The target was a bacterial RCK C-terminal domain-containing protein.

Target sequence: MKLLDKIRTVDFIDGYAMAEIPVPPSFVGKSIKEIQMRSRYGVNILMIKRMTDDEKFQQIVPSANEILRPTDKLILLGKNKEIQIFKHIG

Starting minibinder sequence: GLDLEAWARRSVRFAVRSIEAIERGEPGSDESRYILAKLRADDPEALRALRRATRVIEEEEAQ

This is the structural model for those sequences.
Amino acid sequence: MKLLDKIRTVDFIDGYAMAEIPVPPSFVGKSIKEIQMRSRYGVNILMIKRMTDDEKFQQIVPSANEILRPTDKLILLGKNKEIQIFKHIG
Amino acid sequence: GLDLEAWARRSVRFAVRSIEAIERGEPGSDESRYILAKLRADDPEALRALRRATRVIEEEEAQ
């Protein structure tokens, strides 16, 4: 059973896409600043969704120093090509 | 028009509302200022796309 196969993508406007992805394992424990999402991957992080105690998600606009957790979801904005890289994580 | 699922519509509205609140000088978190500054500096085209998408969504919901 794949409990975390929850990647959601929508086409947007002007060749952009939005995606909701689980935090990749290699990003866990790193800050938003450290992963350098825009400069390394060409993708913007708009917000994270973080699980509350009752297993629901809340939207958080992260600071540069916010540390990514394994249960977080990233809400991304980028060109379709760059977003495609993350559709296949997992 | 845009065929966005509810999660994406909420995300777009949340992001743009956060940006607009900062631009109006409302008390906001340093987090919202960081994200806005990154978009303005590094990917202004993406910021424009967010704003255009919000207008399209609002027009569709108004009709």

All structures and binding outcomes described here were predicted by a computational model, not measured.

## Variant 1: F14M

F14, on the binder's first helix, lay against target M47, Q59 and V61. With methionine there, the model rated the design more likely to bind, and F14M was kept. M14 still touched target M47 and Q59 but traded V61 for I60. Binder A8 also reached target M18, and binder Y34 reached target I32 and K33. A flexible side chain may have let the surfaces settle together better than a rigid ring.

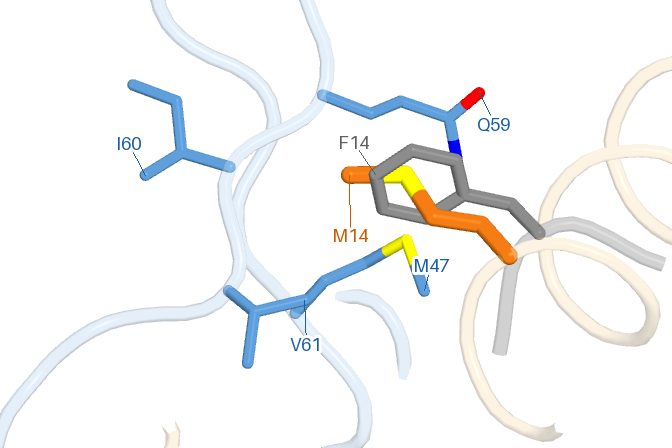
F14M beside target M47, Q59, I60 and V61, with the old side chain gray, the new one orange and target residues blue. Here and below, any dashes link polar atoms that lie close in one sampled model; only those that persist from model to model count as bonds in the text.

## Variant 2: D43E

The binder's loop residue D43 hydrogen-bonded to target Y16 and N44 and formed a salt bridge with R38. Lengthening it to glutamate made predicted binding less likely than for the best design so far, so aspartate stayed. E43 preserved those polar interactions, but packing elsewhere against target I32, M47 and P62 disappeared. Accommodating the extra carbon probably shifted the binder.

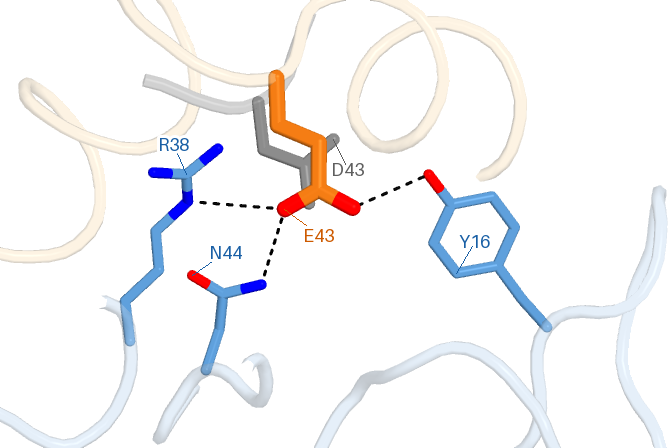
D43E with target Y16, R38 and N44.

## Variant 3: E5P and I35T

Binder E5, in the opening loop, touched target V10, while I35, on the second helix, touched target I32, I45 and P62. By the model, this variant was more likely to bind, and both changes were carried forward. P5 remained against target V10. T35 hydrogen-bonded to the backbone of target I45, and binder Y34 gained a backbone hydrogen bond with target P62. The new bonds or a loop stiffened by proline could have helped, but neither change was tested alone.

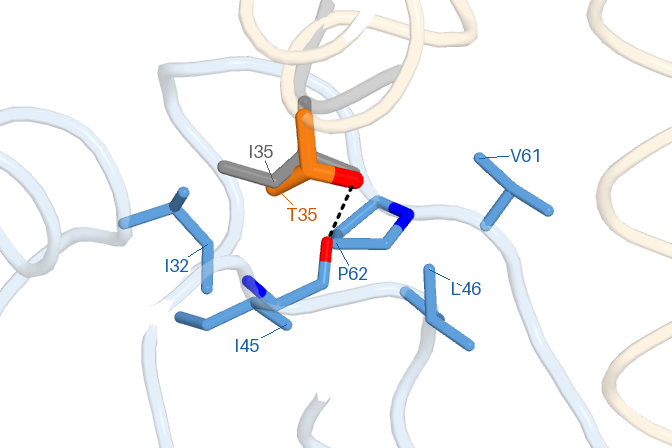
I35T with target I32, I45, L46, V61 and P62.

## Variant 4: K38R

K38, on the binder's second helix, had no lasting contact with the target. Arginine left the modelled likelihood of binding about the same and was not adopted. It found no stable partner either, so exchanging these positive side chains probably mattered little to the interface.

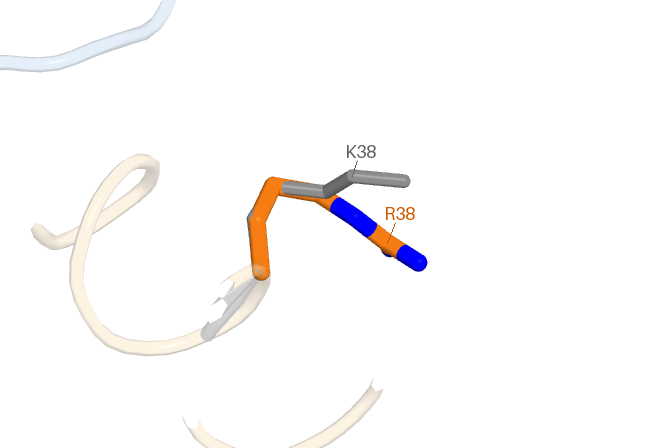
K38R, with no target residue near enough to show.

## Variant 5: R10H and L50E

On the binder's first helix, R10 touched target Q59; on its third, L50 sat against target F12, L46 and L77. The model judged this variant far less likely to bind, and it was dropped. H10 still reached target Q59, whereas E50 lost target F12 and remained beside the leucines. Placing a charge in this hydrophobic patch, away from water, was a plausible cause, although the changes were not separated.

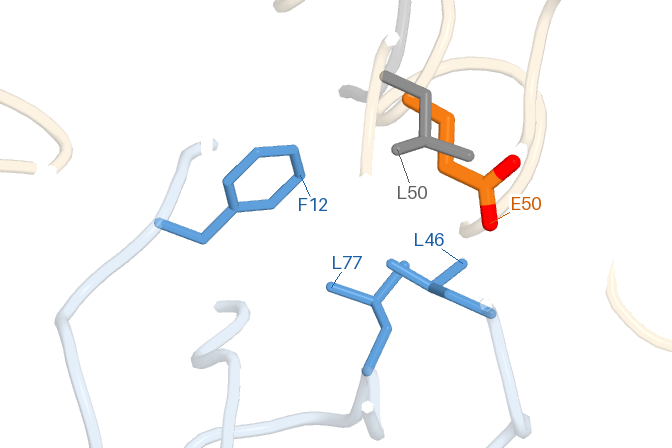
L50E with target F12, L46 and L77.

## Variant 6: A8S

A8, on the binder's first helix, rested on target M18. The serine version was about as likely to bind in the model, and alanine stayed. S8 made the same contact, suggesting that a hydroxyl fitted there but added nothing useful.

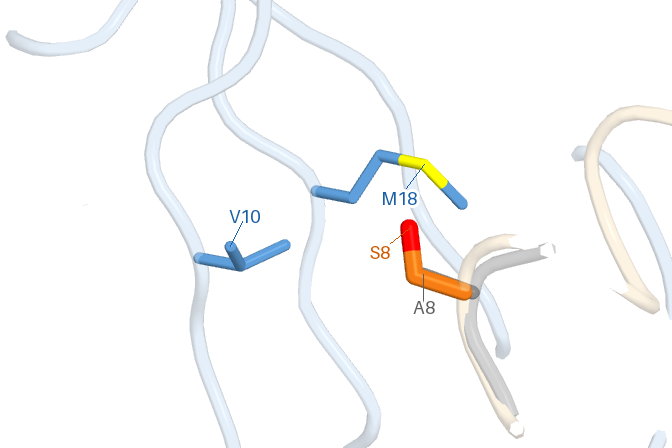
A8S with target V10 and M18.

## Variant 7: Y34I

Y34, on the binder's second helix, contacted target I32, S63 and A64 and shared a backbone hydrogen bond with P62. Isoleucine made the design less likely to bind, according to the model, and was discarded. I34 only grazed target V61, P62 and S63, and its backbone bond was gone. The shorter, branched side chain probably could not cover the surface that the ring had.

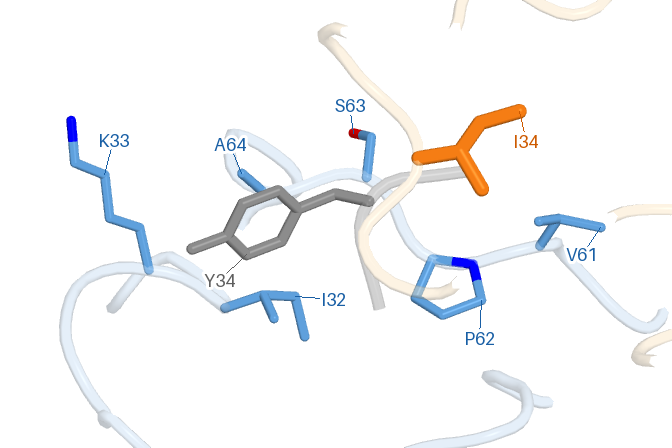
Y34I with target I32, K33, V61, P62, S63 and A64.

## Variant 8: L4P and S11G

Binder L4, in the opening loop, leaned on target V10 and F12, and S11, on the first helix, met target M47. Predicted binding became less likely, so neither change survived. Both new residues made only faint contact, and binder A49 and L50 lost target F12. Proline may have redirected the loop, or glycine may have loosened the helix; the pairing left this unresolved.

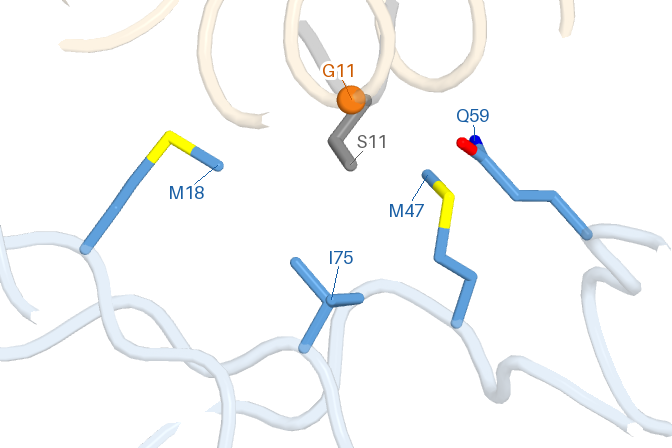
S11G with target M18, M47, Q59 and I75.

## Variant 9: W7D and A49Y

W7, on the binder's first helix, spread across target R8, V10, M18, A19, E20 and I75. Binder A49, on the third helix, touched target F12 and I13. The computed chance of binding fell sharply, and the pair was rejected. The model could not place this variant reliably, so its contacts were unknown. Replacing a broad ring with a small acid could have removed much of the packing, though tyrosine might also have crowded the target.

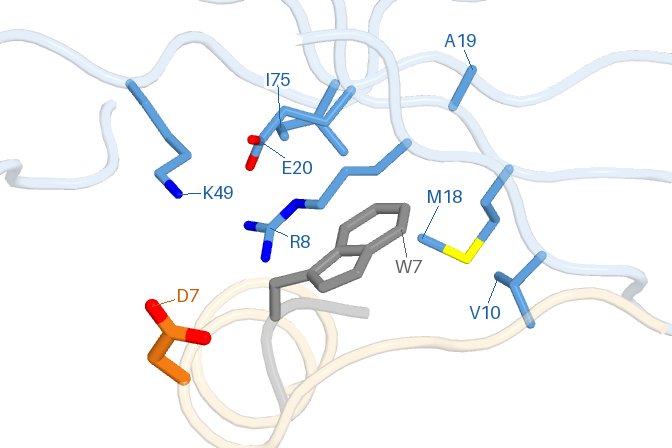
W7D, overlaid on the earlier design's pose, with target R8, V10, M18, A19, E20, K49 and I75.

## Variant 10: E31Q

E31, in a binder loop, only brushed target S63 and A64. Removing its charge left the model's estimate of binding essentially unchanged, and glutamate was retained. Q31 skimmed the same residues, so the charge seemed to contribute little.

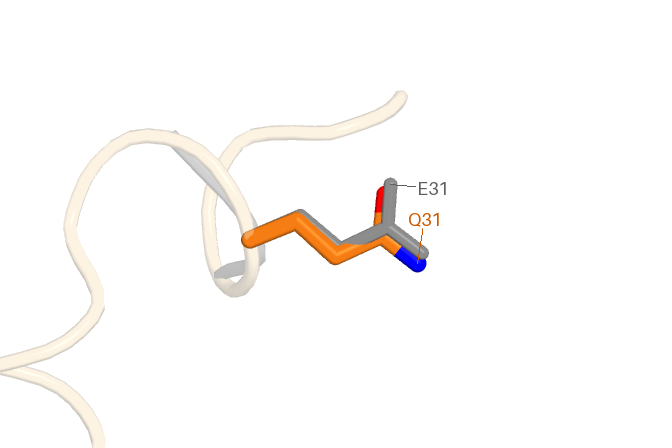
E31Q, with no target residue within drawing distance.

## Variant 11: L36F and A53Y

Binder L36, on the second helix, touched target L46 and V61, while A53, on the third, touched target F12. The model found binding neither more nor less likely, and both changes were set aside. The rings kept those contacts and F36 added target P62, but binder Y34 lost target S63 and its backbone bond to P62. Gains and losses may have cancelled.

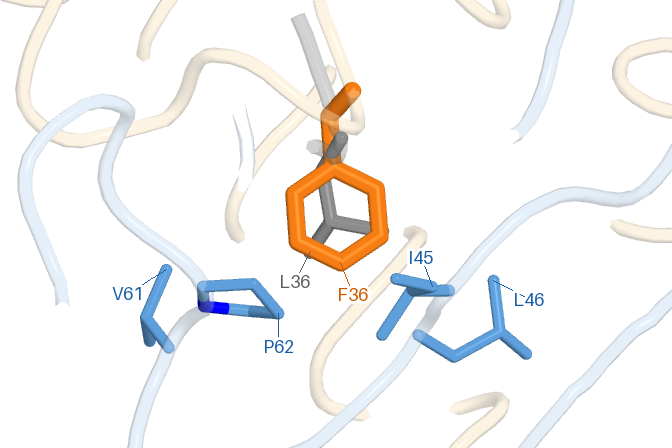
L36F with target I45, L46, V61 and P62.

## Variant 12: L4F

In the best design so far, the binder's loop residue L4 spanned target V10 and F12. Phenylalanine gave a similar predicted chance of binding and was not taken up. F4 touched only target F12, while binder W7 lost target I75 and binder A8 lost target M18. Another large hydrophobic residue was apparently tolerated without improving the fit.

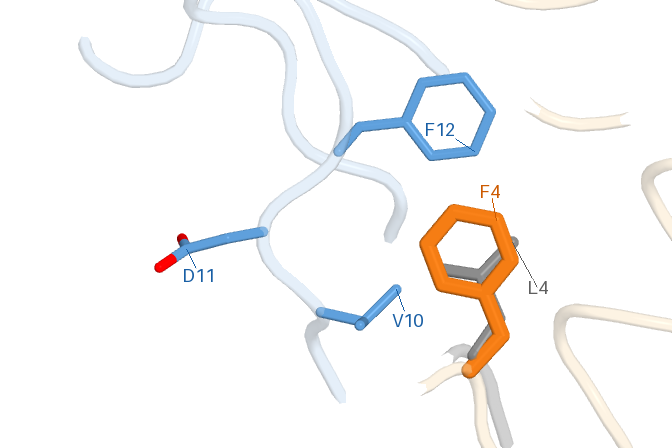
L4F with target V10, D11 and F12.

## Variant 13: A15L and Y34W

A15, on the binder's first helix, scarcely reached target L46 and M47. Binder Y34 lay along target I32, S63 and A64, with its backbone bonded to P62. Enlarging both made the design far less likely to bind by the model, and neither change was kept. L15 met target L46 and V61, and W34 retained the tyrosine's packing but lost the backbone bond. That bond had vanished without a net penalty in variant 11, so the contacts did not readily explain so large a drop.

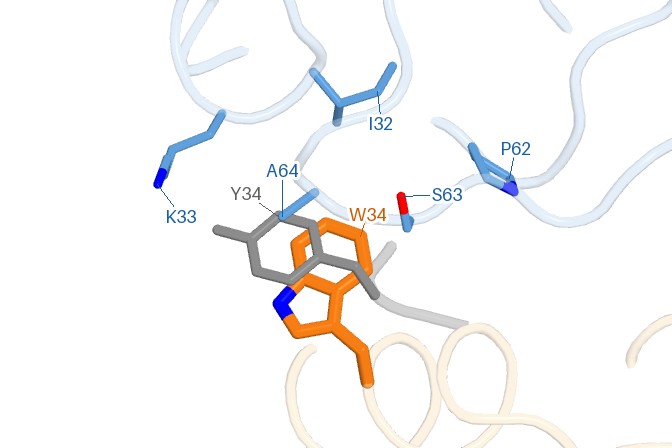
Y34W with target I32, K33, P62, S63 and A64.

## Variant 14: T35E

T35, on the binder's second helix, touched target I45 and P62 and hydrogen-bonded to the I45 backbone. Glutamate raised the modelled likelihood of binding, making this the best design so far. E35 kept those interactions, reached target I32 and added a backbone hydrogen bond with P62. Binder E31 also gained a backbone bond with target A64. The longer side chain may have combined isoleucine's reach with threonine's ability to hydrogen-bond.

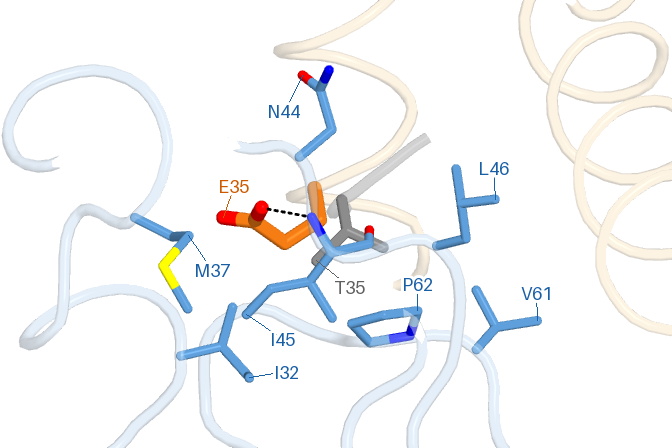
T35E with target I32, M37, N44, I45, L46, V61 and P62.

## Variant 15: S32E

S32, in a binder loop, made glancing contact with target V61, P62 and S63. With glutamate, the design was about equally likely to bind in the model, so serine remained. E32 engaged those residues just as lightly, perhaps leaving its charge in water.

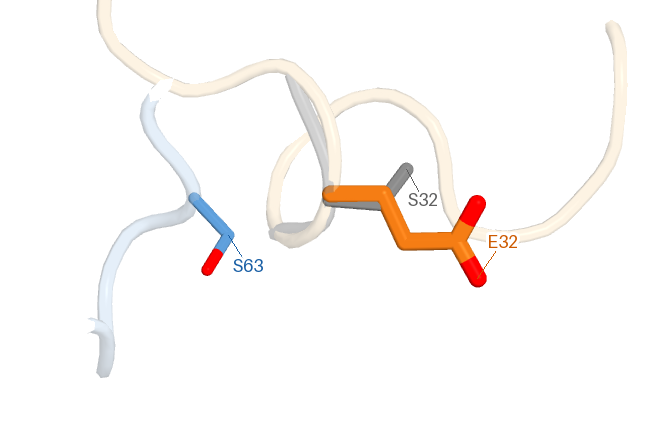
S32E with target S63.

## Variant 16: R10E

R10, on the binder's first helix, rested against target Q59. Reversing its charge made no clear difference to predicted binding, and arginine stayed. E10 hardly reached target Q59, so that contact appeared dispensable. This also pointed, indirectly, to L50E as the main problem in variant 5.

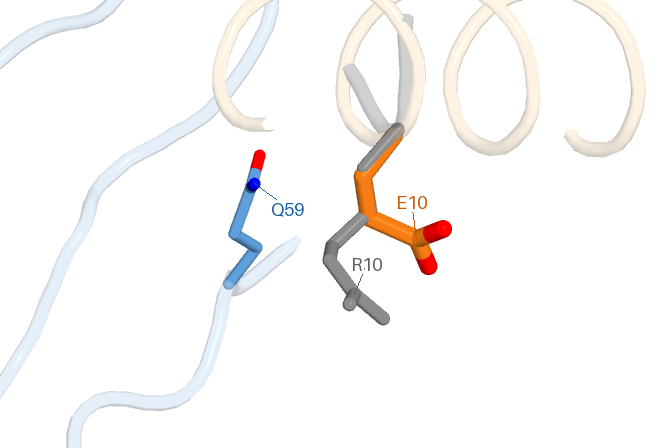
R10E with target Q59.

## The final design

Variant 14 was the best overall, carrying E5P, F14M and I35E, the last by way of threonine. The model rated it far more likely to bind than the starting design and was confident in its interface.

Final sequence: GLDLPAWARRSVRMAVRSIEAIERGEPGSDESRYELAKLRADDPEALRALRRATRVIEEEEAQ

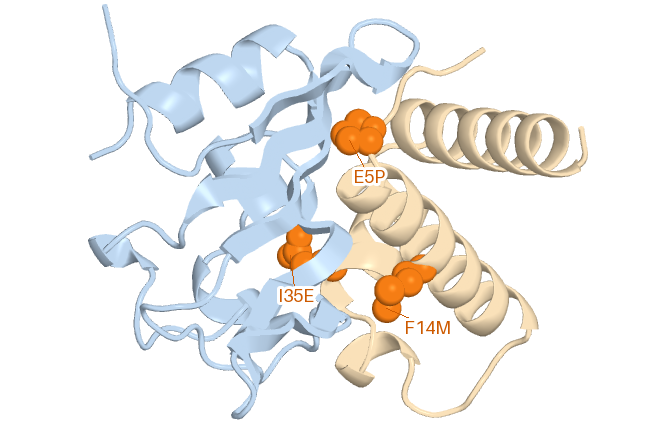
The final complex, with the target pale blue, the binder pale orange and side chains that differ from the start as orange spheres.

## What this target wants

The predictions favored hydrophobic cover for the target's strands: binder W7 across target V10, M18 and I75, binder L50 against target F12, L46 and L77, and leucine or phenylalanine at binder position 4. Support for W7 and L50 came from their contacts and from paired changes. Beside target M47 and Q59, flexible methionine was preferred to phenylalanine at binder position 14.

Polar contacts seemed to depend on reach. Glutamate did best at binder position 35, by the backbone of target I45, whereas the shorter aspartate did better at 43, by target Y16, R38 and N44. Tyrosine remained the preferred residue at binder position 34, along the target loop from P62 to A64.

The predictions argued against the binder changes D43E and Y34I. With less certainty about individual causes, they also disfavored acids at 7 or 50, proline at 4 with glycine at 11, and added bulk at 15 and 34 together. The single changes tried at binder positions 8, 10, 31, 32 and 38 offered no predicted gain.